# Reading the interface between a minibinder and an SCP2 domain

Target, from a gammaproteobacterial SCP2 domain-containing protein: MQDARELLTRLPLCFKPDAAGDLSMTAQYLTQHPVYITIENGHCSAHEGLARAPDVTFRIRDDHLIKLMTGRMRGITAFLTGRLKVEGNYRLAQKLQQVFDTSRLR

Starting design, an 88-residue minibinder: PSLVERSNGAFLRLIASLSPEELERFYNESERAFARGDDQAAGSSVEVVDAQVFYNLNRLAARKSKDPDLKRELEGLAAEFGEILRAN

Modelled complex:
């Protein structure tokens, strides 16, 4: 399975509520077919399209997102090489890495 | 190209020059430098947070560079981000 939209819509299945505590945020992925992720009250959901007021936005090509989500590329590598652009609240972007276990997407 | 784009290009050239062991260390140090920049600029605008992060990363990359021309380029990039920080 090599579809960025499908991987992103399955991301809530990887969510770790215990790690999230009382985290509340919206993360928007500007892939070919945008998806945004909402986290609130220990619940995570994915929505196709654009968020009204995302806390953080990730700009990334679909093929790079697939490598990132399947563990074939480290987030720091994508960021340093310009493949992943992060706009908005960087602190929330780093916290987001801690609340998902993406091994289930492999 | 933007200042961020120039930094990303220089990072790519540094990464290409490192052994696997050096690269792993650089990635780990980069994650810490990224986190430190976010902490240093906590509560600031996105522009200031970005500038702090890239300032820290370009300084780290310069320290890891074996090529004196690349090292000088990275130091120059860090100085440019430093000017953004001073202006805000």
């Amino acid at each position: 399975m090599q579809d960025a939209r499908e991987l992103l819509t399955r991301l809530p299945l990887c969510f770790k509520p215990d790690a999230a505590g009382d985290l509340s945020m919206t993360a928007q992925y500007l892939t070919q077919h945008p998806v945004y992720i909402t986290i609130e009250n220990g619940h995570c959901s994915a929505h196709e399209g654009l968020a009204r007021a995302p806390d953080v936005t990730f700009r990334i090509r679909d093929d790079h997102l697939i490598k990132l989500m399947t563990g074939r590329m480290r987030g720091i590598t994508a960021f340093l090489t310009g493949r992943l652009k992060v706009e908005g609240n960087y602190r929330l972007a780093q916290k987001l890495q801690q609340v998902f276990d993406t091994s289930r997407l492999r | 190209p933007s200042l961020v784009e120039r930094s990303n290009g220089a990072f790519l050239r540094l990464i290409a020059s490192l052994s696997p062991e050096e690269l792993e260390r650089f990635y780990n140090e980069s994650e810490r430098a990224f986190a430190r920049g976010d902490d240093q600029a906590a509560g600031s605008s996105v522009e200031v947070v970005d500038a702090q992060v890239f300032y820290n990363l370009n300084r780290l990359a310069a320290r890891k560079s074996k090529d004196p021309d690349l090292k000088r380029e990275l130091e120059g990039l860090a100085a440019e981000f430093g000017e953004i920080l001073r202006a805000n």

The site centred on a target helix bearing the hydrophobic Ile76, Phe79 and Leu80. The target's Arg74 flanked it on one side, and Gly88, Tyr90 and Arg91 on the other. The binder's first helix met the region around Leu80, its second ran from Arg74 to Arg91, and its third lay against Phe79 and Tyr90.

Nothing here was measured experimentally; structures and binding effects alike were computational predictions. Each trial changed binder residues in the working design, the best-ranked sequence up to that point, and was compared with it.

## The third helix against Phe79 and Gly88

In trial 1, serine in place of Phe54 was predicted to be highly unfavorable for binding. The phenylalanine had rested against the target's Phe79, and the variant could not be placed reliably on the target. Small, polar serine probably could not replace the packing between aromatic rings.

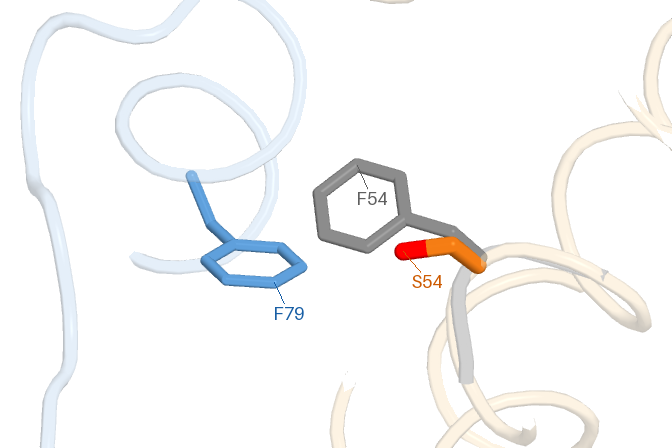
Serine in place of Phe54, laid onto the earlier pose near Phe79, with the old side chain gray, the new one orange and target residues blue. These views use one predicted model apiece and draw its polar contacts as dashes; the text follows the consensus of the predictions, so the two can differ.

With aspartate in place of Val46, in trial 2, predicted binding went down sharply. Valine had covered the target's Gly88, where the lack of a side chain exposes the backbone. A charge there may have been costly to strip of water in this design, but there was no dependable pose to check.

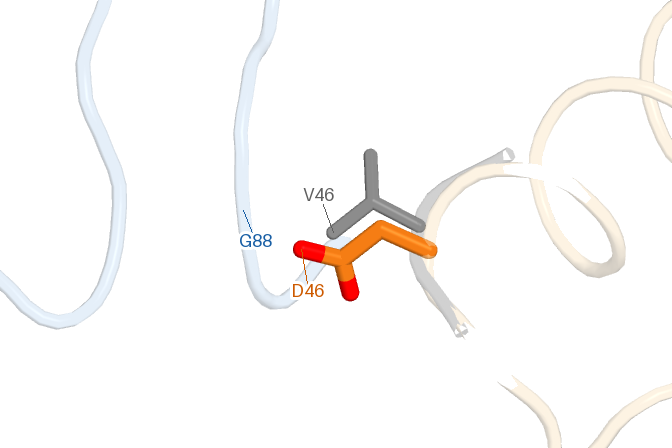
Aspartate in place of Val46, laid onto the earlier pose near the target's Gly88.

Relative to the working design, serine in place of Glu31 greatly weakened the modelled association in trial 3. Glutamate had formed a salt bridge with the target's Arg74 and leaned on Ile76. Serine has neither its charge nor its reach, which may have mattered in this background; the variant's placement was uncertain.

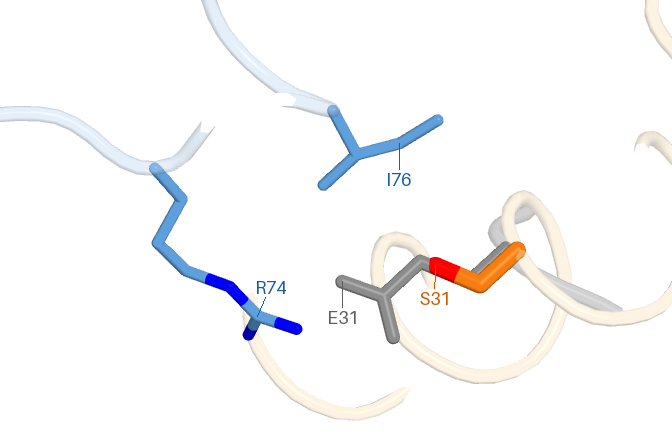
Serine in place of Glu31, laid onto the earlier pose near the target's Arg74 and Ile76.

## Arg74 and the aromatic contacts

What aspartate in place of Glu24 did, in trial 4, was cut predicted binding severely. Glu24 had also paired with the target's Arg74, and no clear binding mode emerged without it. Aspartate keeps the charge but is a methylene shorter, suggesting that reach mattered.

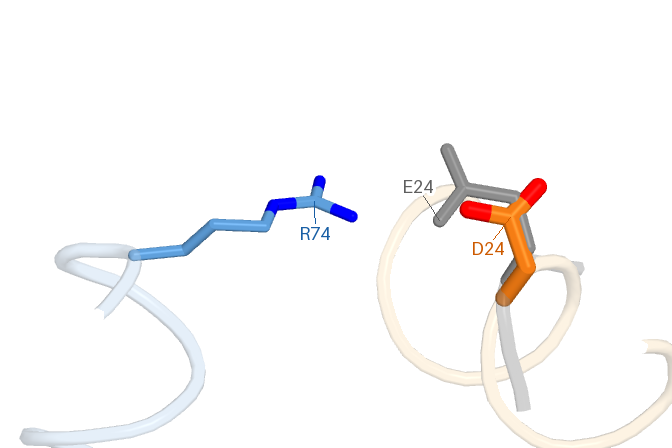
Aspartate in place of Glu24, beside the target's Arg74.

Trial 5 combined glutamine in place of Gly43 with tyrosine in place of Phe54, a pair computed to be strongly unfavorable. The loop glycine had only grazed the target's Arg91, while Phe54 had met Phe79. A buried hydroxyl or a less flexible loop could have been responsible, but the variant had no trustworthy pose and neither change was isolated.

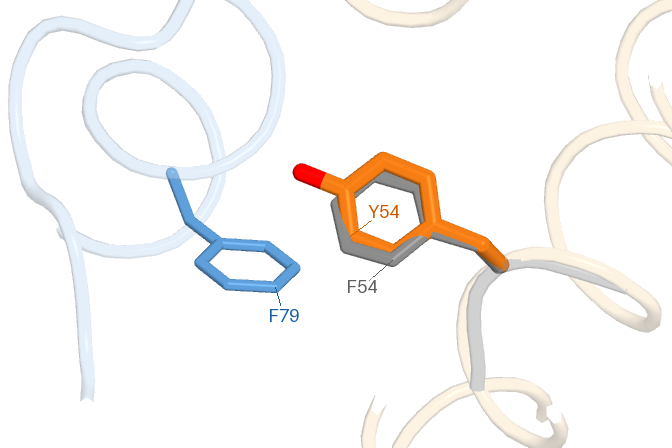
Tyrosine in place of Phe54, laid onto the earlier pose near the target's Phe79.

With tryptophan in place of both Tyr27 and Asp38, in trial 6, expected binding went down. On the second helix, Tyr27 had touched the target's Arg74, Ile76 and Leu80 and hydrogen-bonded to Thr77; Asp38 had touched Tyr90 and formed a salt bridge with Arg91. Either bulky ring might have fitted poorly, though the complex was too uncertain to tell.

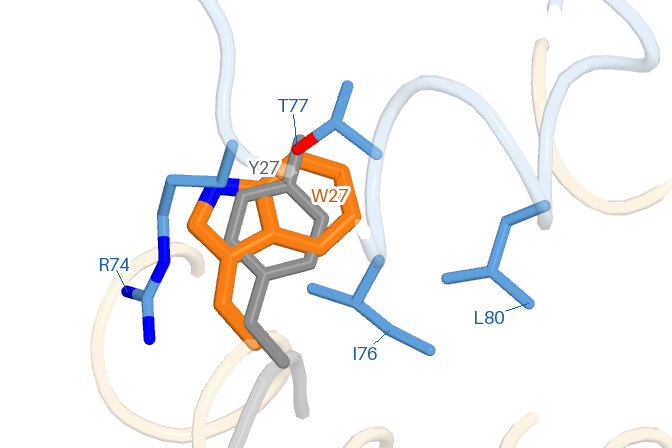
Tryptophan in place of Tyr27, with the target's Arg74, Ile76, Thr77 and Leu80.

In trial 7, tryptophan in place of Asn28 and valine in place of Phe34 greatly weakened the predicted association. Asn28 had hydrogen-bonded to the target's Arg74, and Phe34 had spanned Phe79, Tyr90 and Gln94, a broad surface for valine to cover. Either loss could have contributed, and the new contacts were unresolved. The starting sequence remained the working design.

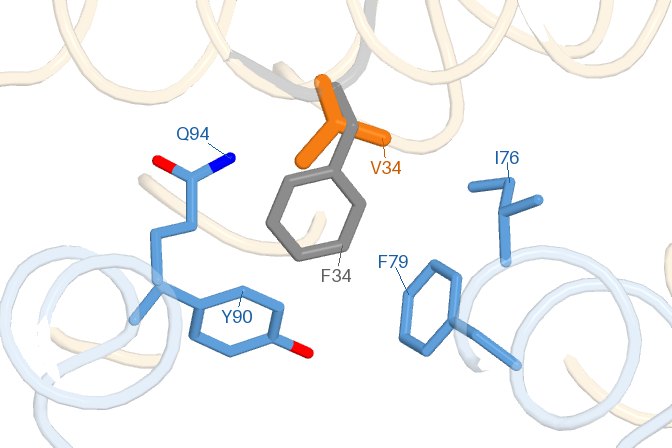
Valine in place of Phe34, laid onto the earlier pose near the target's Ile76, Phe79, Tyr90 and Gln94.

## The surfaces around Ile76 and Tyr90

What leucine in place of Tyr27 did, in trial 8, was boost predicted binding greatly. Leucine kept the packing against the target's Arg74 and Ile76 but gave up Thr77 and Leu80, and the binder's Asn8 lost its hydrogen bond to the Phe79 backbone. Those losses do not explain the gain; perhaps a compact aliphatic side chain sat more comfortably beside Ile76. Leu27 was carried forward.

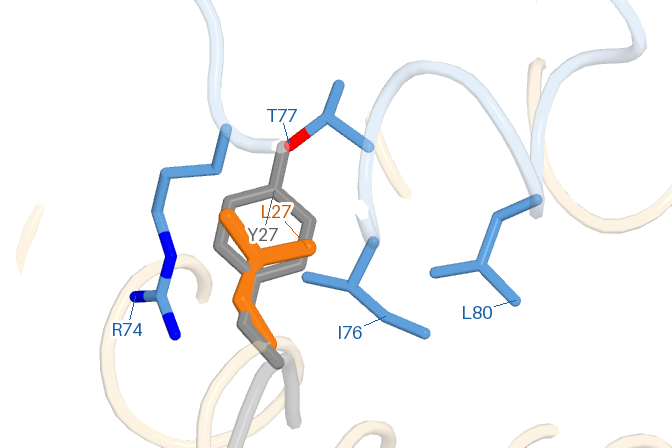
Leucine in place of Tyr27, with the target's Arg74, Ile76, Thr77 and Leu80.

In trial 9, glutamine in place of Asp50 was predicted to be favorable. This third-helix position still lay against the target's Tyr90 but no longer hydrogen-bonded to it, and the binder's Asp38 lost contact with that ring. A neutral amide is plausibly easier than a carboxylate to bury beside an aromatic group. Gln50 joined the working design.

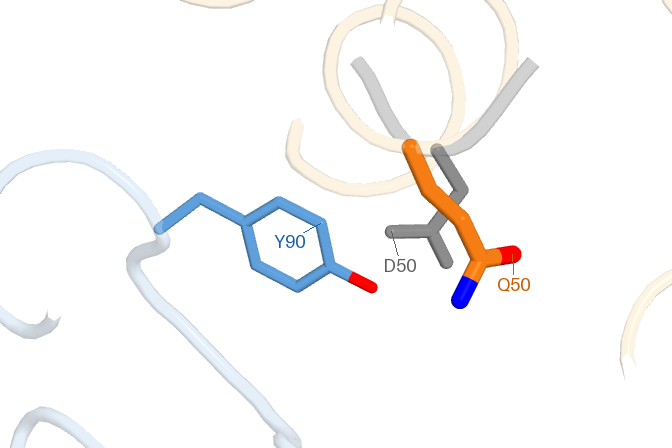
Glutamine in place of Asp50, beside the target's Tyr90.

## The rim of the site

With tyrosine in place of Asn28, in trial 10, computed binding stayed about level. The hydrogen bond to the target's Arg74 gave way to a glancing contact, while the binder's Ser30 gained packing against Leu80. That hydrogen bond seemed dispensable here, but the change was not kept.

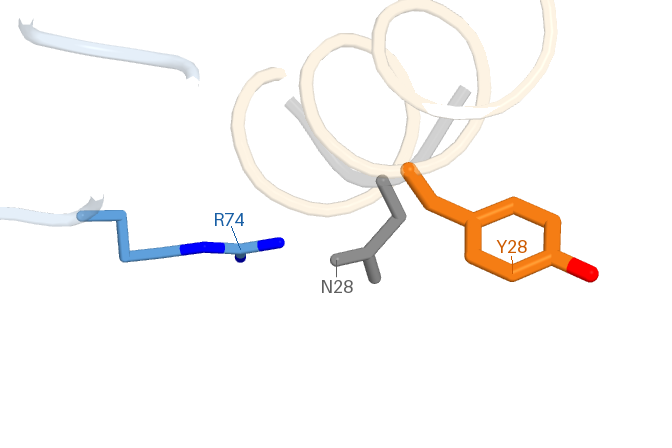
Tyrosine in place of Asn28, beside the target's Arg74.

In trial 11, glutamate in place of Asp39 and aspartate in place of Val46 hardly altered the predicted association, and neither was retained. Position 39 lost its salt bridge to the target's Arg91, while Asp46 sat against Gly88 as valine had. The contrast with trial 2 suggested that the effect of Asp46 depended on the surrounding sequence.

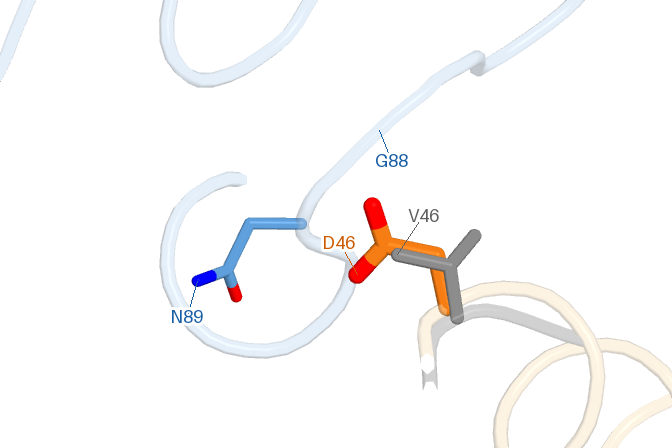
Aspartate in place of Val46, with the target's Gly88 and Asn89.

Glutamine in place of Asn8, in trial 12, basically left modelled binding as it was. The longer first-helix amide hydrogen-bonded to the target backbone at Phe79 instead of Leu80, and touched Leu80 as well as Thr81 and Gly82. This looked like an even trade, and Asn8 stayed.

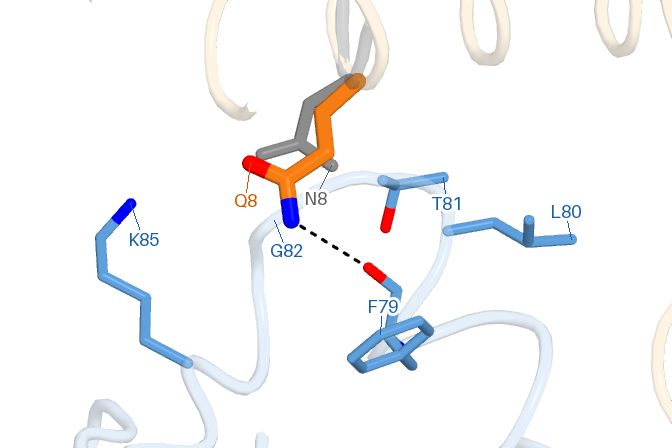
Glutamine in place of Asn8, with the target's Phe79, Leu80, Thr81, Gly82 and Lys85.

## The hydrophobic centre

In trial 13, tyrosine in place of Leu57 was predicted to be very unfavorable. From the third helix, leucine had met the target's Phe79 and Leu80; tyrosine reached Ile76 too. Elsewhere, the binder's Gln50 gained a hydrogen bond to Tyr90, and its Asp38 lost one to Gln94. Despite the wider contact, the large, polar-tipped ring may have crowded this nonpolar patch.

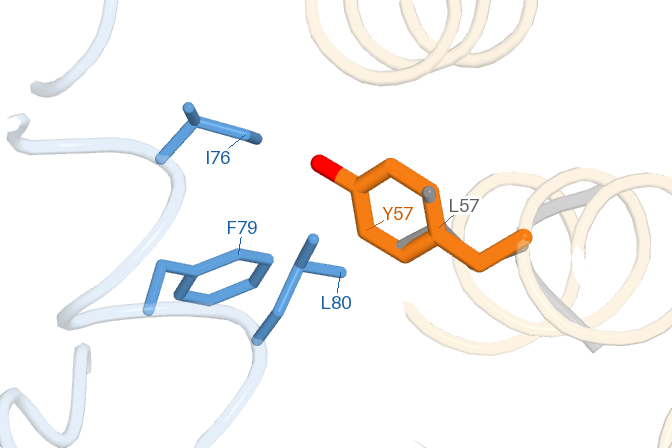
Tyrosine in place of Leu57, with the target's Ile76, Phe79 and Leu80.

With tryptophan in place of Glu31 and isoleucine in place of Leu57, in trial 14, expected binding fell. Trp31 kept contact with the target's Ile76 but lost the Arg74 salt bridge, and Ile57 kept Leu80 but lost Phe79. The binder's Ser30 reached Leu80, and its Asp38 replaced Gln50 against Tyr90. The decline could not be assigned to either change alone.

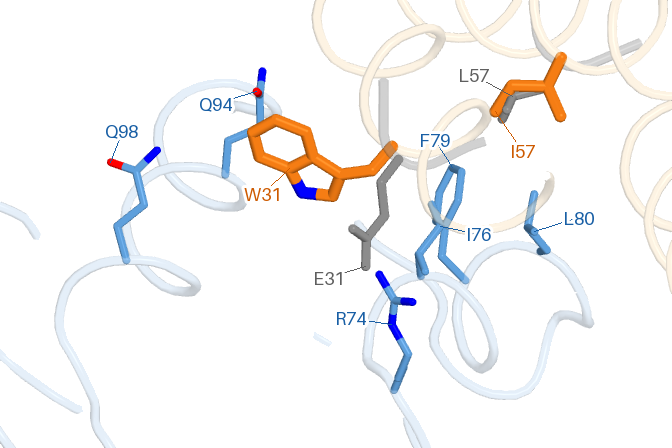
Tryptophan in place of Glu31 and isoleucine in place of Leu57, with target residues including Arg74, Ile76, Phe79 and Leu80.

## The flanks at Arg91 and Arg74

Relative to the working design, glutamate in place of Asp38 made little difference to the computed association in trial 15. Glutamate lay along the target's Tyr90, Arg91 and Gln94 and made backbone-mediated hydrogen bonds with Arg91, but lacked aspartate's salt bridge and its hydrogen bond to Gln94. Gains and losses apparently balanced, and the change was set aside.

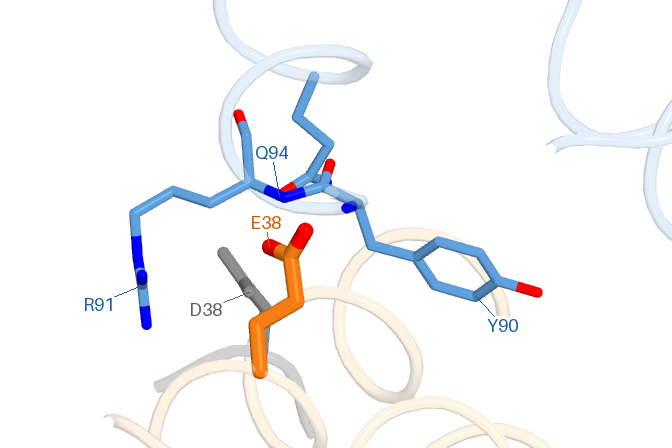
Glutamate in place of Asp38, with the target's Tyr90, Arg91 and Gln94.

What glutamate in place of Ala42 did, in trial 16, was leave predicted binding much as it was. This loop position went from brushing the target's Arg91 to forming a salt bridge with it, and the binder's Ser30 met Leu80. Competition from water may have made the ion pair worth little. Ala42 stayed.

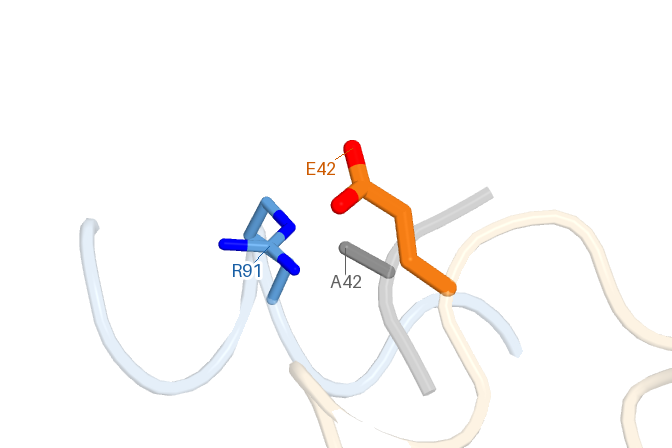
Glutamate in place of Ala42, beside the target's Arg91.

Trial 17 paired valine in place of Asp38 with aspartate in place of Val46, and the prediction was favorable. Val38 rested on the target's Arg91 without the former polar links to Arg91 and Gln94, and Asp46 remained against Gly88. The binder's Ser30 gained contact with Leu80 and its Gln50 a hydrogen bond to Tyr90, while its Phe34 left Gln94. The binder may have settled better overall, though neither change could be credited alone. Both were carried forward.

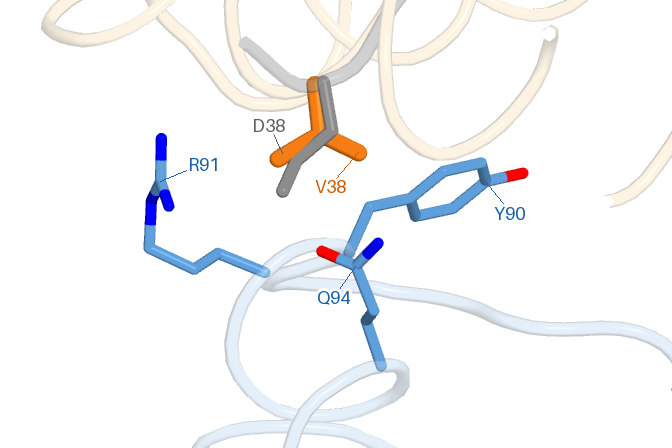
Valine in place of Asp38, with the target's Tyr90, Arg91 and Gln94.

With glycine in place of Glu31 and isoleucine in place of Leu57, in trial 18, modelled binding roughly stayed put. Gly31 lost the salt bridge to the target's Arg74 and scarcely reached Ile76, while Ile57 retained only Leu80. The contacts did not explain this tolerance, which contrasted with trials 3 and 14. Neither change was kept.

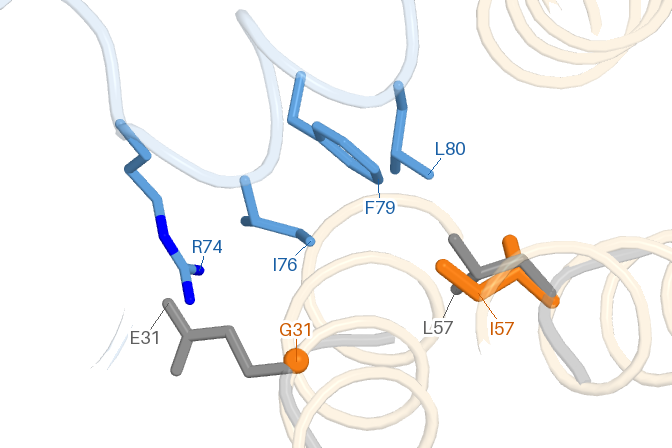
Glycine in place of Glu31 and isoleucine in place of Leu57, with the target's Arg74, Ile76, Phe79 and Leu80.

## The whole interface

The best design overall came from trial 17. It carried Leu27, Val38, Asp46 and Gln50, had a confidently modelled interface, and was predicted to bind far better than the start.

Its sequence: PSLVERSNGAFLRLIASLSPEELERFLNESERAFARGVDQAAGSSDEVVQAQVFYNLNRLAARKSKDPDLKRELEGLAAEFGEILRAN

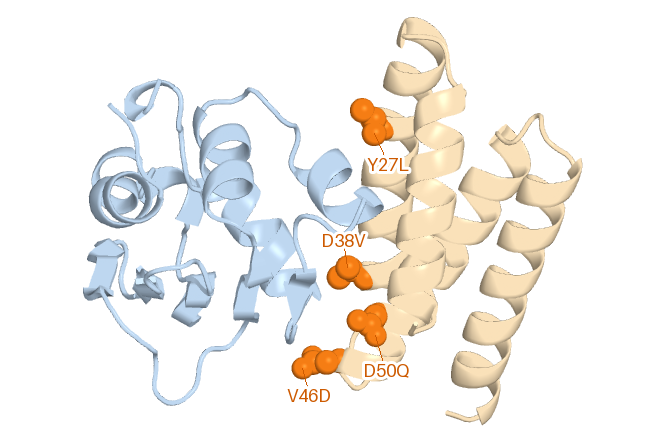
The final complex, with the target pale blue, the binder pale orange and side chains differing from the start as orange spheres.

The predictions favored nonpolar cover for the target's Ile76, Phe79, Leu80 and Tyr90: leucine at binder positions 27 and 57, and phenylalanine at 54 and probably 34. Around that core they favored neutral glutamine at 50 beside Tyr90 and a glutamate at 24 long enough to reach Arg74. Either amide served at 8 against the target backbone. Val38 and Asp46 were favored as a pair, while the value of an acid at 31 or 46 appeared to depend on the rest of the design.

The changes to avoid, by these predictions, were serine at 54, tyrosine at 57 and a shortened acid at 24. An added salt bridge to the target's Arg91 brought no clear benefit, and the fit of a side chain seemed to matter more than how much of the target it touched.